The target is a nucleotidyltransferase domain-containing protein from Bacillota.

Target sequence: MPEASSDSRKNNSKARNTDLGEPISSLVHILSQVSEIERVILFGSRARGDHEERSDIDLAVDAPNMEIAKWDETCLLMAENSKTLLAIDLIWLQRAPNRLVQRIQSEGVIVFERENQSIH

Starting nanobody, numbered sequentially along the chain: EVQLVESGGGLVQPGGSLRLSCAASDYTFSELIMGWYRQAPGKGREFVAAIYRSGGAYYADSVKGRFTISRDNSKNTVYLQMNSLRAEDTAVYYCAAVRSPRVGRLYWGQGTQVTVSS

Here is the predicted structure of the unmutated complex.
């Protein structure tokens, strides 16, 4: 891993609104409206900071109580309301392969977390 | 890549029916969420109907009871049966697909024109 001084400068304070920017802020807002979603995690090149302007947007969704039909509805909701031409990889954390989950956990940045996660 | 090709559009009188088809070229068709959108002249593209991988269907309020979406996974095809057509249904109709869980990107067809005119 890189030196701690450079890594500490890139922590959660780097997820401030200007770093997210559009279109990511709008996509996160859409996802935040789905009550079953507990967290949204940005991963991939944009979370690592080595992305290019045309890079995919990689978002993982932590929704342990979501049904498969609701996941399909969520995917459609994102596609309907997205205003970006960028490819969006939308990953349901609870159904992702273990290796992908580990990668998301190691490099991901939480960009939304529901404060009151009383479950149903 | 998913490629989508619509067909079945045309000119129809009010109260008439049309059936749109959308052929997809992806071997994982059964894993796609399929839908129809439309765009009238001078307006934004609006949602019409979707069919989930589970087989459930979802409709815009403006078309409920008149339109039926269905899919045939053996033919990699989604259909939109449009009944009781009205002038306000005139639009270019686009087939759309969403891959999941790895790909949330919406894929679009090139569109097919539906014109409802007396």
């Amino acid at each position: 891993m890189p030196e701690a001084s450079s890594d500490s400068r890139k922590n959660n304070s780097k997820a401030r609104n200007t770093d997210l920017g559009e279109p990511i802020s709008s996509l996160v807002h859409i996802l935040s409206q789905v009550s079953e979603i507990e967290r949204v995690i940005l991963f991939g090149s944009r979370a690592r900071g080595d992305h290019e302007e045309r890079s995919d947007i990689d978002l993982a969704v932590d929704a342990p109580n979501m049904e498969i039909a609701k996941w399909d509805e969520t995917c459609l909701l994102m596609a309907e309301n997205s205003k970006t031409l960028l490819a969006i990889d939308l990953i349901w954390l609870q159904r992702a392969p273990n290796r992908l989950v580990q990668r998301i956990q190691s490099e991901g940045v939480i960009v939304f977390e529901r404060e009151n996660q009383s479950i149903h | 890549e998913v490629q989508l090709v619509e067909s079945g559009g045309g000119l129809v009188q009010p109260g008439g029916s049309l059936r749109l088809s959308c052929a997809a070229s992806d071997y994982t068709f059964s894993e796609l969420i399929m839908g129809w959108y439309r765009q009238a002249p001078g307006k934004g593209r609006e949602f019409v109907a979707a069919i989930y991988r589970s087989g459930g269907a979802y409709y815009a309020d403006s078309v409920k009871g008149r339109f039926t979406i269905s899919r045939d996974n053996s033919k990699n095809t989604v259909y939109l049966q449009m009944n009781s057509l009205r002038a306000e249904d005139t639009a270019v109709y686009y087939c759309a697909a969403v891959r999941s869980p790895r790909v949330g990107r919406l894929y679009w067809g090139q569109g097919t024109q539906v014109t409802v005119s007396s």

All the structures and changes in binding described here came from computation, not from measurement.

The first step paired Y52E in the nanobody's CDR2 with G104T in CDR3. The starting design could not be placed reliably on the target, so neither old residue had a known partner. The variant was expected to bind more weakly than the start. It had no reliable placement either, leaving the drop unexplained.

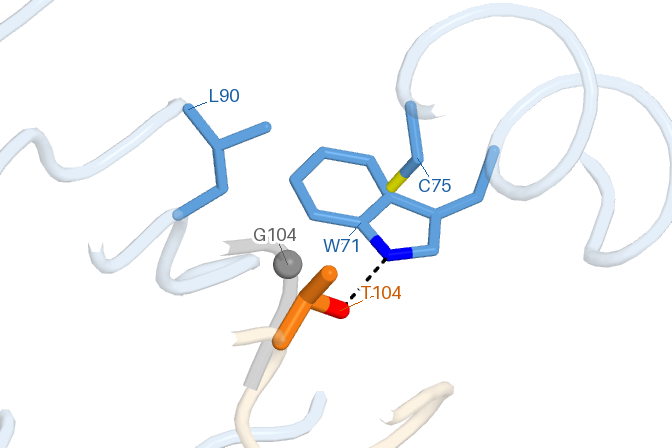
G104T near target Trp71, Cys75 and Leu90, with the old binder laid onto the new pose, the old side chain in gray, the new in orange and target residues in blue. Here and below, any dashes link polar atoms that lie close in one sampled model; only those that persist from model to model count as bonds in the text.

Next came Y52L alone, trading the same CDR2 tyrosine for an aliphatic side chain. This brought essentially no shift in predicted binding. Leu52 grazed target Leu76, perhaps too lightly to matter, and the start remained the current lead.

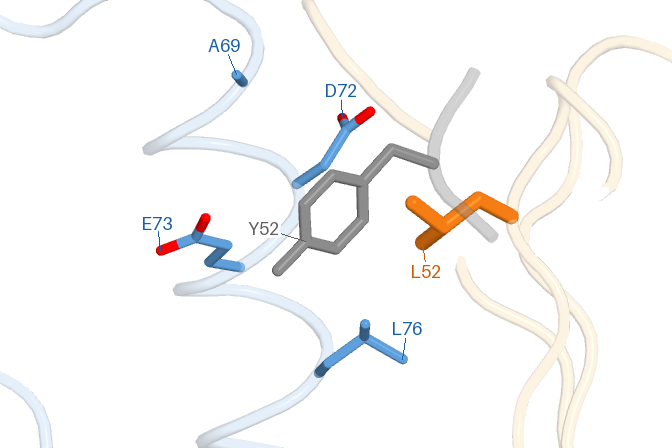
Y52L with target Ala69, Asp72, Glu73 and Leu76.

Step three combined R53K in CDR2 with P101I and V103I in CDR3, all at positions without established contacts. The modelled complex became less stable. The changes kept the positive charge and added hydrophobic bulk, but no trustworthy binding mode emerged to show which mattered.

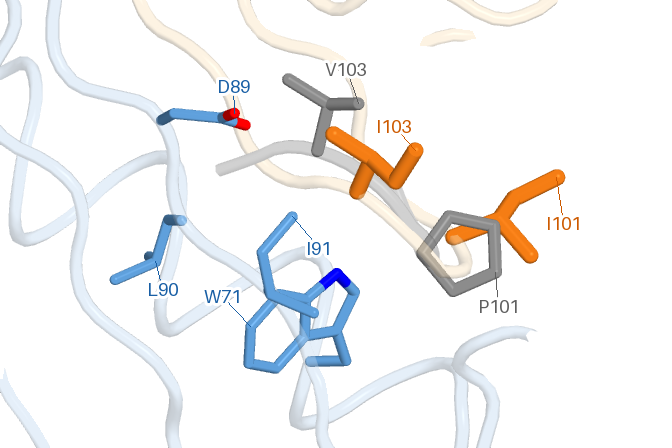
V103I and P101I near target Trp71, Asp89, Leu90 and Ile91, with the old binder laid onto the new pose.

Y52K and R53N in CDR2 were then tried with R102Y in CDR3, replacing a tyrosine and two arginines whose partners were unknown. Predicted binding was diminished. The nanobody's position stayed uncertain, so no contact could account for the loss.

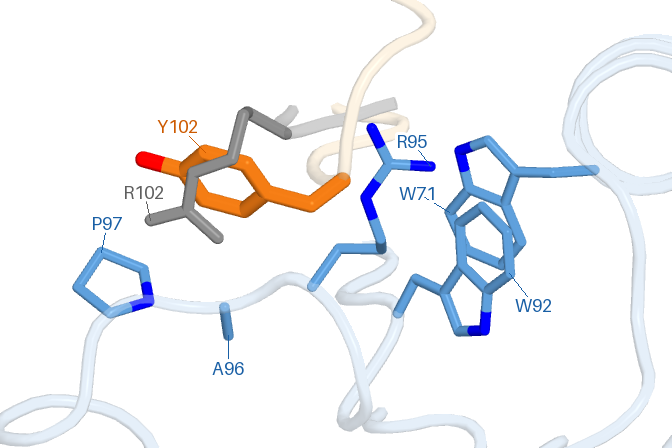
R102Y near target Trp71, Trp92, Arg95, Ala96 and Pro97, with the old binder laid onto the new pose.

Step five made S54T in CDR2 and R105K and L106T in CDR3, again with no known contacts at stake. This variant was expected to hold the target less tightly than the current lead. It too lacked a dependable pose, and the cause was unclear.

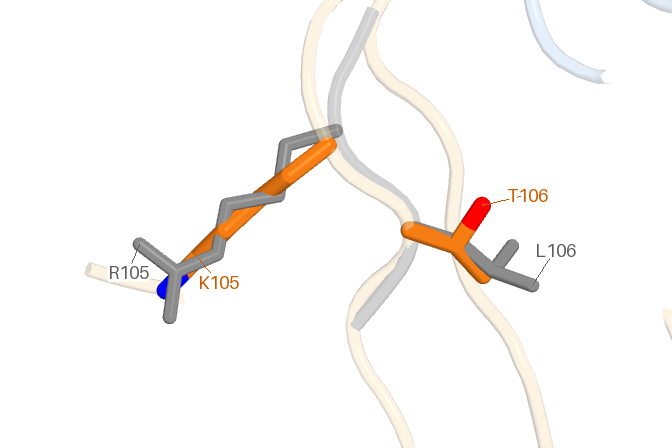
L106T and R105K, with the old binder laid onto the new pose and no target residue close enough to draw.

A50L in CDR2 followed, together with V103E and R105P in CDR3, where the old residues likewise had no assigned partners. The result was a decline in predicted binding. Added bulk, a negative charge and a stiffer backbone arrived at once, with no credible structure to separate their effects.

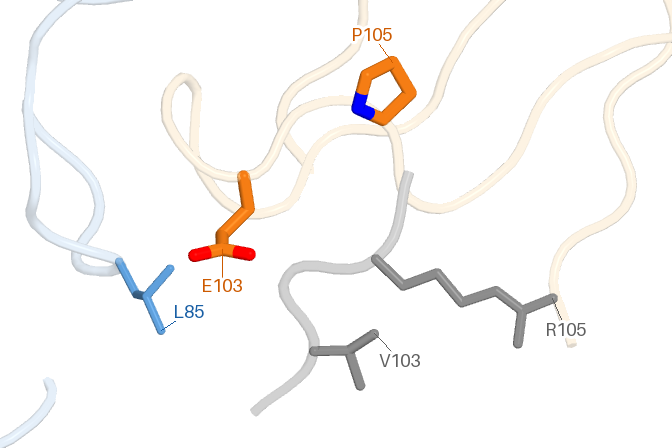
V103E and R105P near target Leu85, with the old binder laid onto the new pose.

Step seven brought Y58S in CDR2 and R102H and L106M in CDR3, none of which replaced a known contact. The complex was predicted to be more stable, and all three mutations were carried forward. The nanobody now had a defined position. His102 hydrogen-bonded to Asp89 on a target strand, Met106 rested against Ala79 on a target helix, and Ser58 made no consistent contact. Histidine can donate a hydrogen bond to a carboxylate and flexible methionine suits a small nonpolar patch, but no single mutation could be credited.

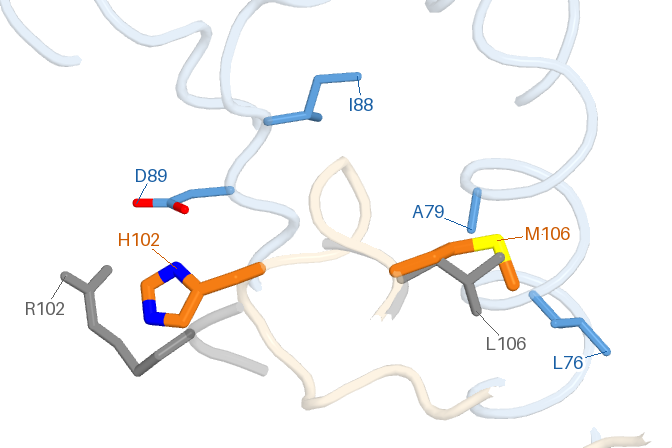
R102H and L106M with target Leu76, Ala79, Ile88 and Asp89, with the old binder laid onto the new pose.

The next step introduced I33E, A50S and G104D, one in each CDR. In the current lead, Ile33 lay against target Asp72 and Cys75, while Ala50 brushed Leu76 and Gly104 brushed Ile88. Predicted binding was sharply diminished, and the pose became uncertain. A glutamate beside Asp72 may have been repelled, and the other two mutations put polar groups near hydrophobic residues. Any of these could have contributed.

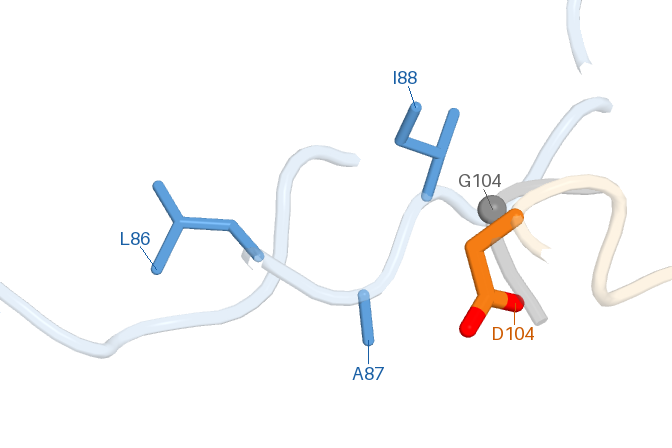
G104D with target Leu86, Ala87 and Ile88.

Step nine changed two CDR2 neighbors with Y52F and R53L. Tyr52 sat against target Asp72 and Glu73, while Arg53 engaged Asp72 through close contact, a salt bridge and a backbone hydrogen bond. The variant was expected to bind more weakly, and it could no longer be positioned with confidence. Removing a hydroxyl and a positive charge probably left this acidic stretch of helix poorly matched.

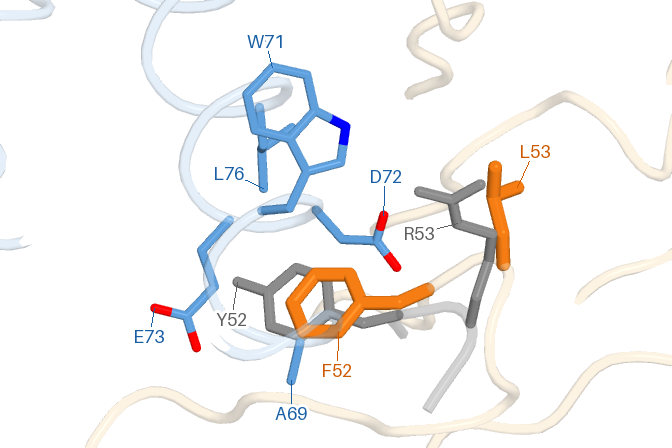
Y52F and R53L with target Ala69, Trp71, Asp72, Glu73 and Leu76.

Further along CDR2 came S54D and A57G. Ser54 touched target Ala69, whereas Ala57 had no lasting contact. The pair gave an improvement in predicted binding and joined the current lead. Asp54 reached target Ile68 as well as Ala69, while Gly57 still made no regular contact. The larger side chain may have covered more of the helix, or glycine may have eased the loop's conformation. No charge pairing explained the gain.

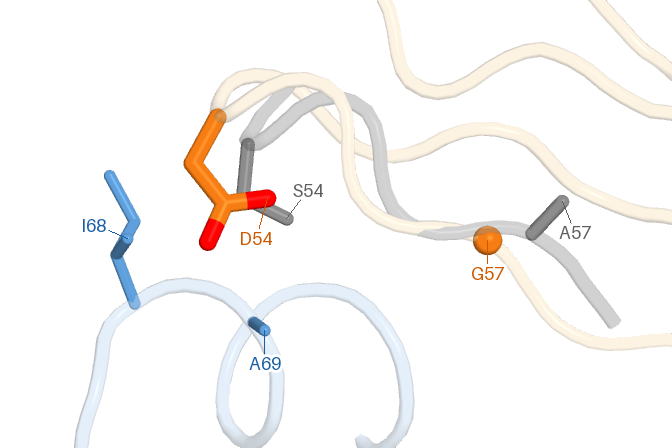
S54D and A57G with target Ile68 and Ala69.

Step eleven was the single CDR3 mutation P101K. Pro101 formed a backbone-to-backbone hydrogen bond with target Leu90 and leaned on Ile91. With lysine there, the modelled complex was far less stable. Lys101 kept no persistent contact, suggesting that a long, charged side chain fitted poorly where the loop met this hydrophobic strand.

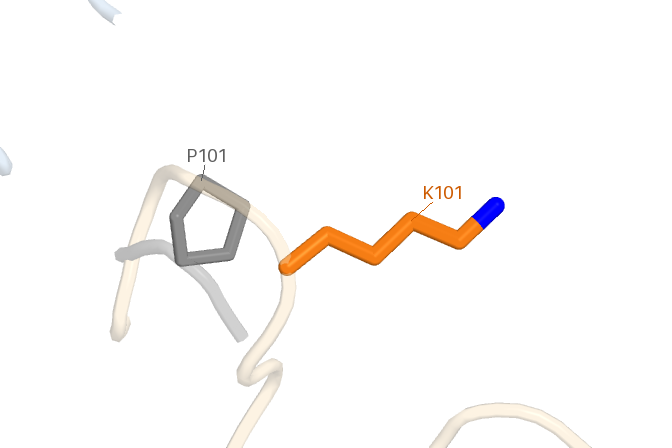
P101K, with the old binder laid onto the new pose and no target residue close enough to draw.

I33V was then combined with two reversions, D54S and M106L. Ile33 had contacted target Asp72 and Cys75, Asp54 had touched Ile68 and Ala69, and Met106 had met Ala79. Predicted binding fell steeply. Val33 now touched Asp72 and Leu76, Leu106 still met Ala79, and the binder's Val98 picked up Cys75, but Ser54 had no stable contact. Losing that hold on the helix may have mattered, though the mutations were not tested separately.

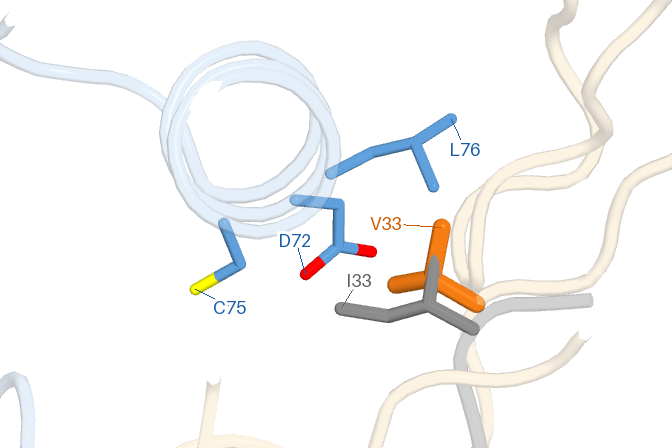
I33V with target Asp72, Cys75 and Leu76.

Step thirteen joined R53D with P101V. Arg53 supplied the salt bridge to target Asp72, and Pro101 bound the strand at Leu90 and Ile91. The variant was expected to bind much more weakly, and no reliable pose remained. Aspartate would face a like charge at Asp72, and branched valine might crowd the strand, so either could have been responsible.

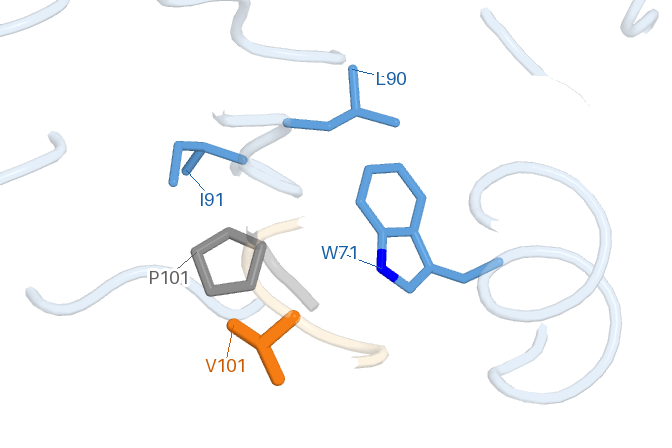
P101V near target Trp71, Leu90 and Ile91, with the variant laid onto the earlier design's pose.

V103L added one carbon to a CDR3 side chain. Val103 nestled among target Cys75, Met78, Ile88 and Leu90, and its backbone hydrogen-bonded to that of Ile88. The mutation produced a large decline in predicted binding. Leu103 only skimmed Ile88 and Leu90, and its backbone bond was gone. The hydrophobic pocket between helix and strand seemed too tight for the longer residue.

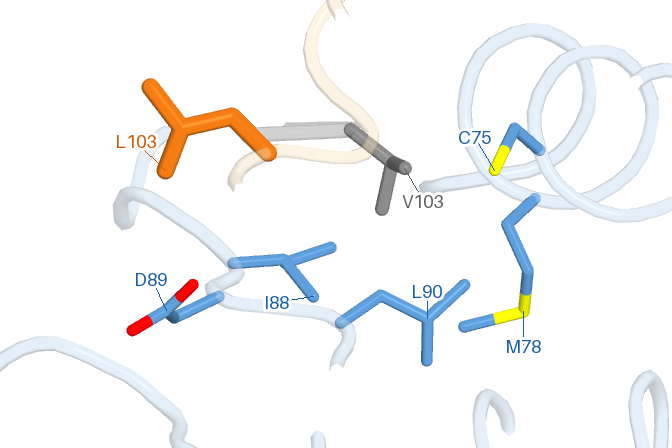
V103L with target Cys75, Met78, Ile88, Asp89 and Leu90.

Step fifteen paired R53I with V103I, changing both the arginine that bridged to target Asp72 and the valine in that pocket. The complex was predicted to be much less stable, with no dependable placement. Isoleucine cannot form a salt bridge, and at position 103 it may have been too large despite sharing valine's branching. The two effects could not be separated.

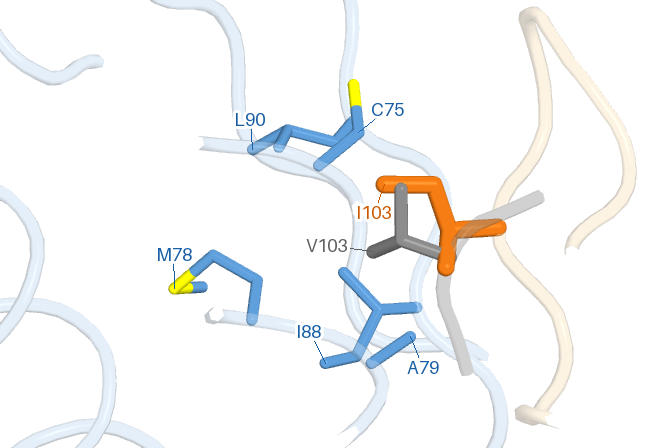
V103I with target Cys75, Met78, Ala79, Ile88 and Leu90.

P101G removed the proline ring that lay against target Ile91, beside the backbone bond to Leu90. Predicted binding was enhanced, and the mutation was kept. Gly101 gave up Ile91 but retained the Leu90 bond. Elsewhere, the binder's Ser100 gained a hydrogen bond to target Asp72 and Met106 reached Glu80, while Ile33 lost Cys75 and Gly104 lost a backbone bond to Ile88. Glycine's small size and flexibility probably let the loop settle more favorably, consistent with the losses in variants carrying lysine, valine or isoleucine here.

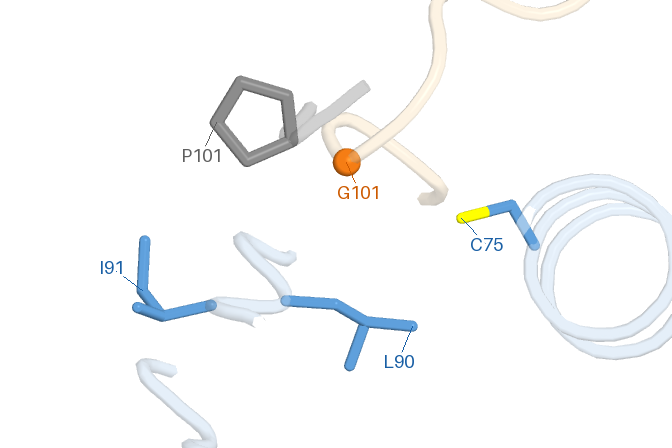
P101G with target Cys75, Leu90 and Ile91.

That variant was the best overall, carrying S54D, A57G, Y58S, P101G, R102H and L106M. It was predicted to bind far better than the start, with moderate confidence in the modelled interface.

Final sequence: EVQLVESGGGLVQPGGSLRLSCAASDYTFSELIMGWYRQAPGKGREFVAAIYRDGGGSYADSVKGRFTISRDNSKNTVYLQMNSLRAEDTAVYYCAAVRSGHVGRMYWGQGTQVTVSS

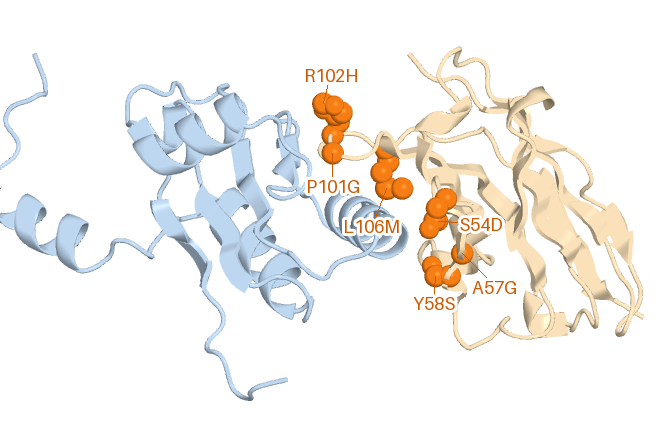
The whole final complex, with the target in pale blue, the binder in pale orange and side chains that differ from the start as orange spheres.

The predictions favored a binder that laid CDR3 along the target's Ile88 to Leu90 strand while gripping the nearby helix. In CDR3, that meant glycine at 101, bonding to the Leu90 backbone, and a compact valine at 103, bonding to the Ile88 backbone and filling the pocket lined by Cys75, Met78, Ala79, Ile88 and Leu90. Polar side chains complemented these, with the binder's His102 hydrogen-bonding to Asp89 and Ser100 to Trp71 and Asp72.

Along the helix, the favored design offered a positive Arg53 to target Asp72, with the binder's Tyr52, Asp54 and hydrophobic Ile33 covering the surface from Ala69 to Leu76. Nonpolar Val98 and Met106 met target Ala79, and framework Tyr37 hydrogen-bonded to Glu80, although positions 37, 98 and 100 were never varied.

The clearest things to avoid in the predictions were leucine at binder position 103 and lysine at 101, which argued against extra bulk at either site. Combined mutations also pointed, less firmly, against removing Arg53's charge, putting an acid at 33 or 53 beside target Asp72, or making the light hydrophobic contacts at 50 and 104 polar.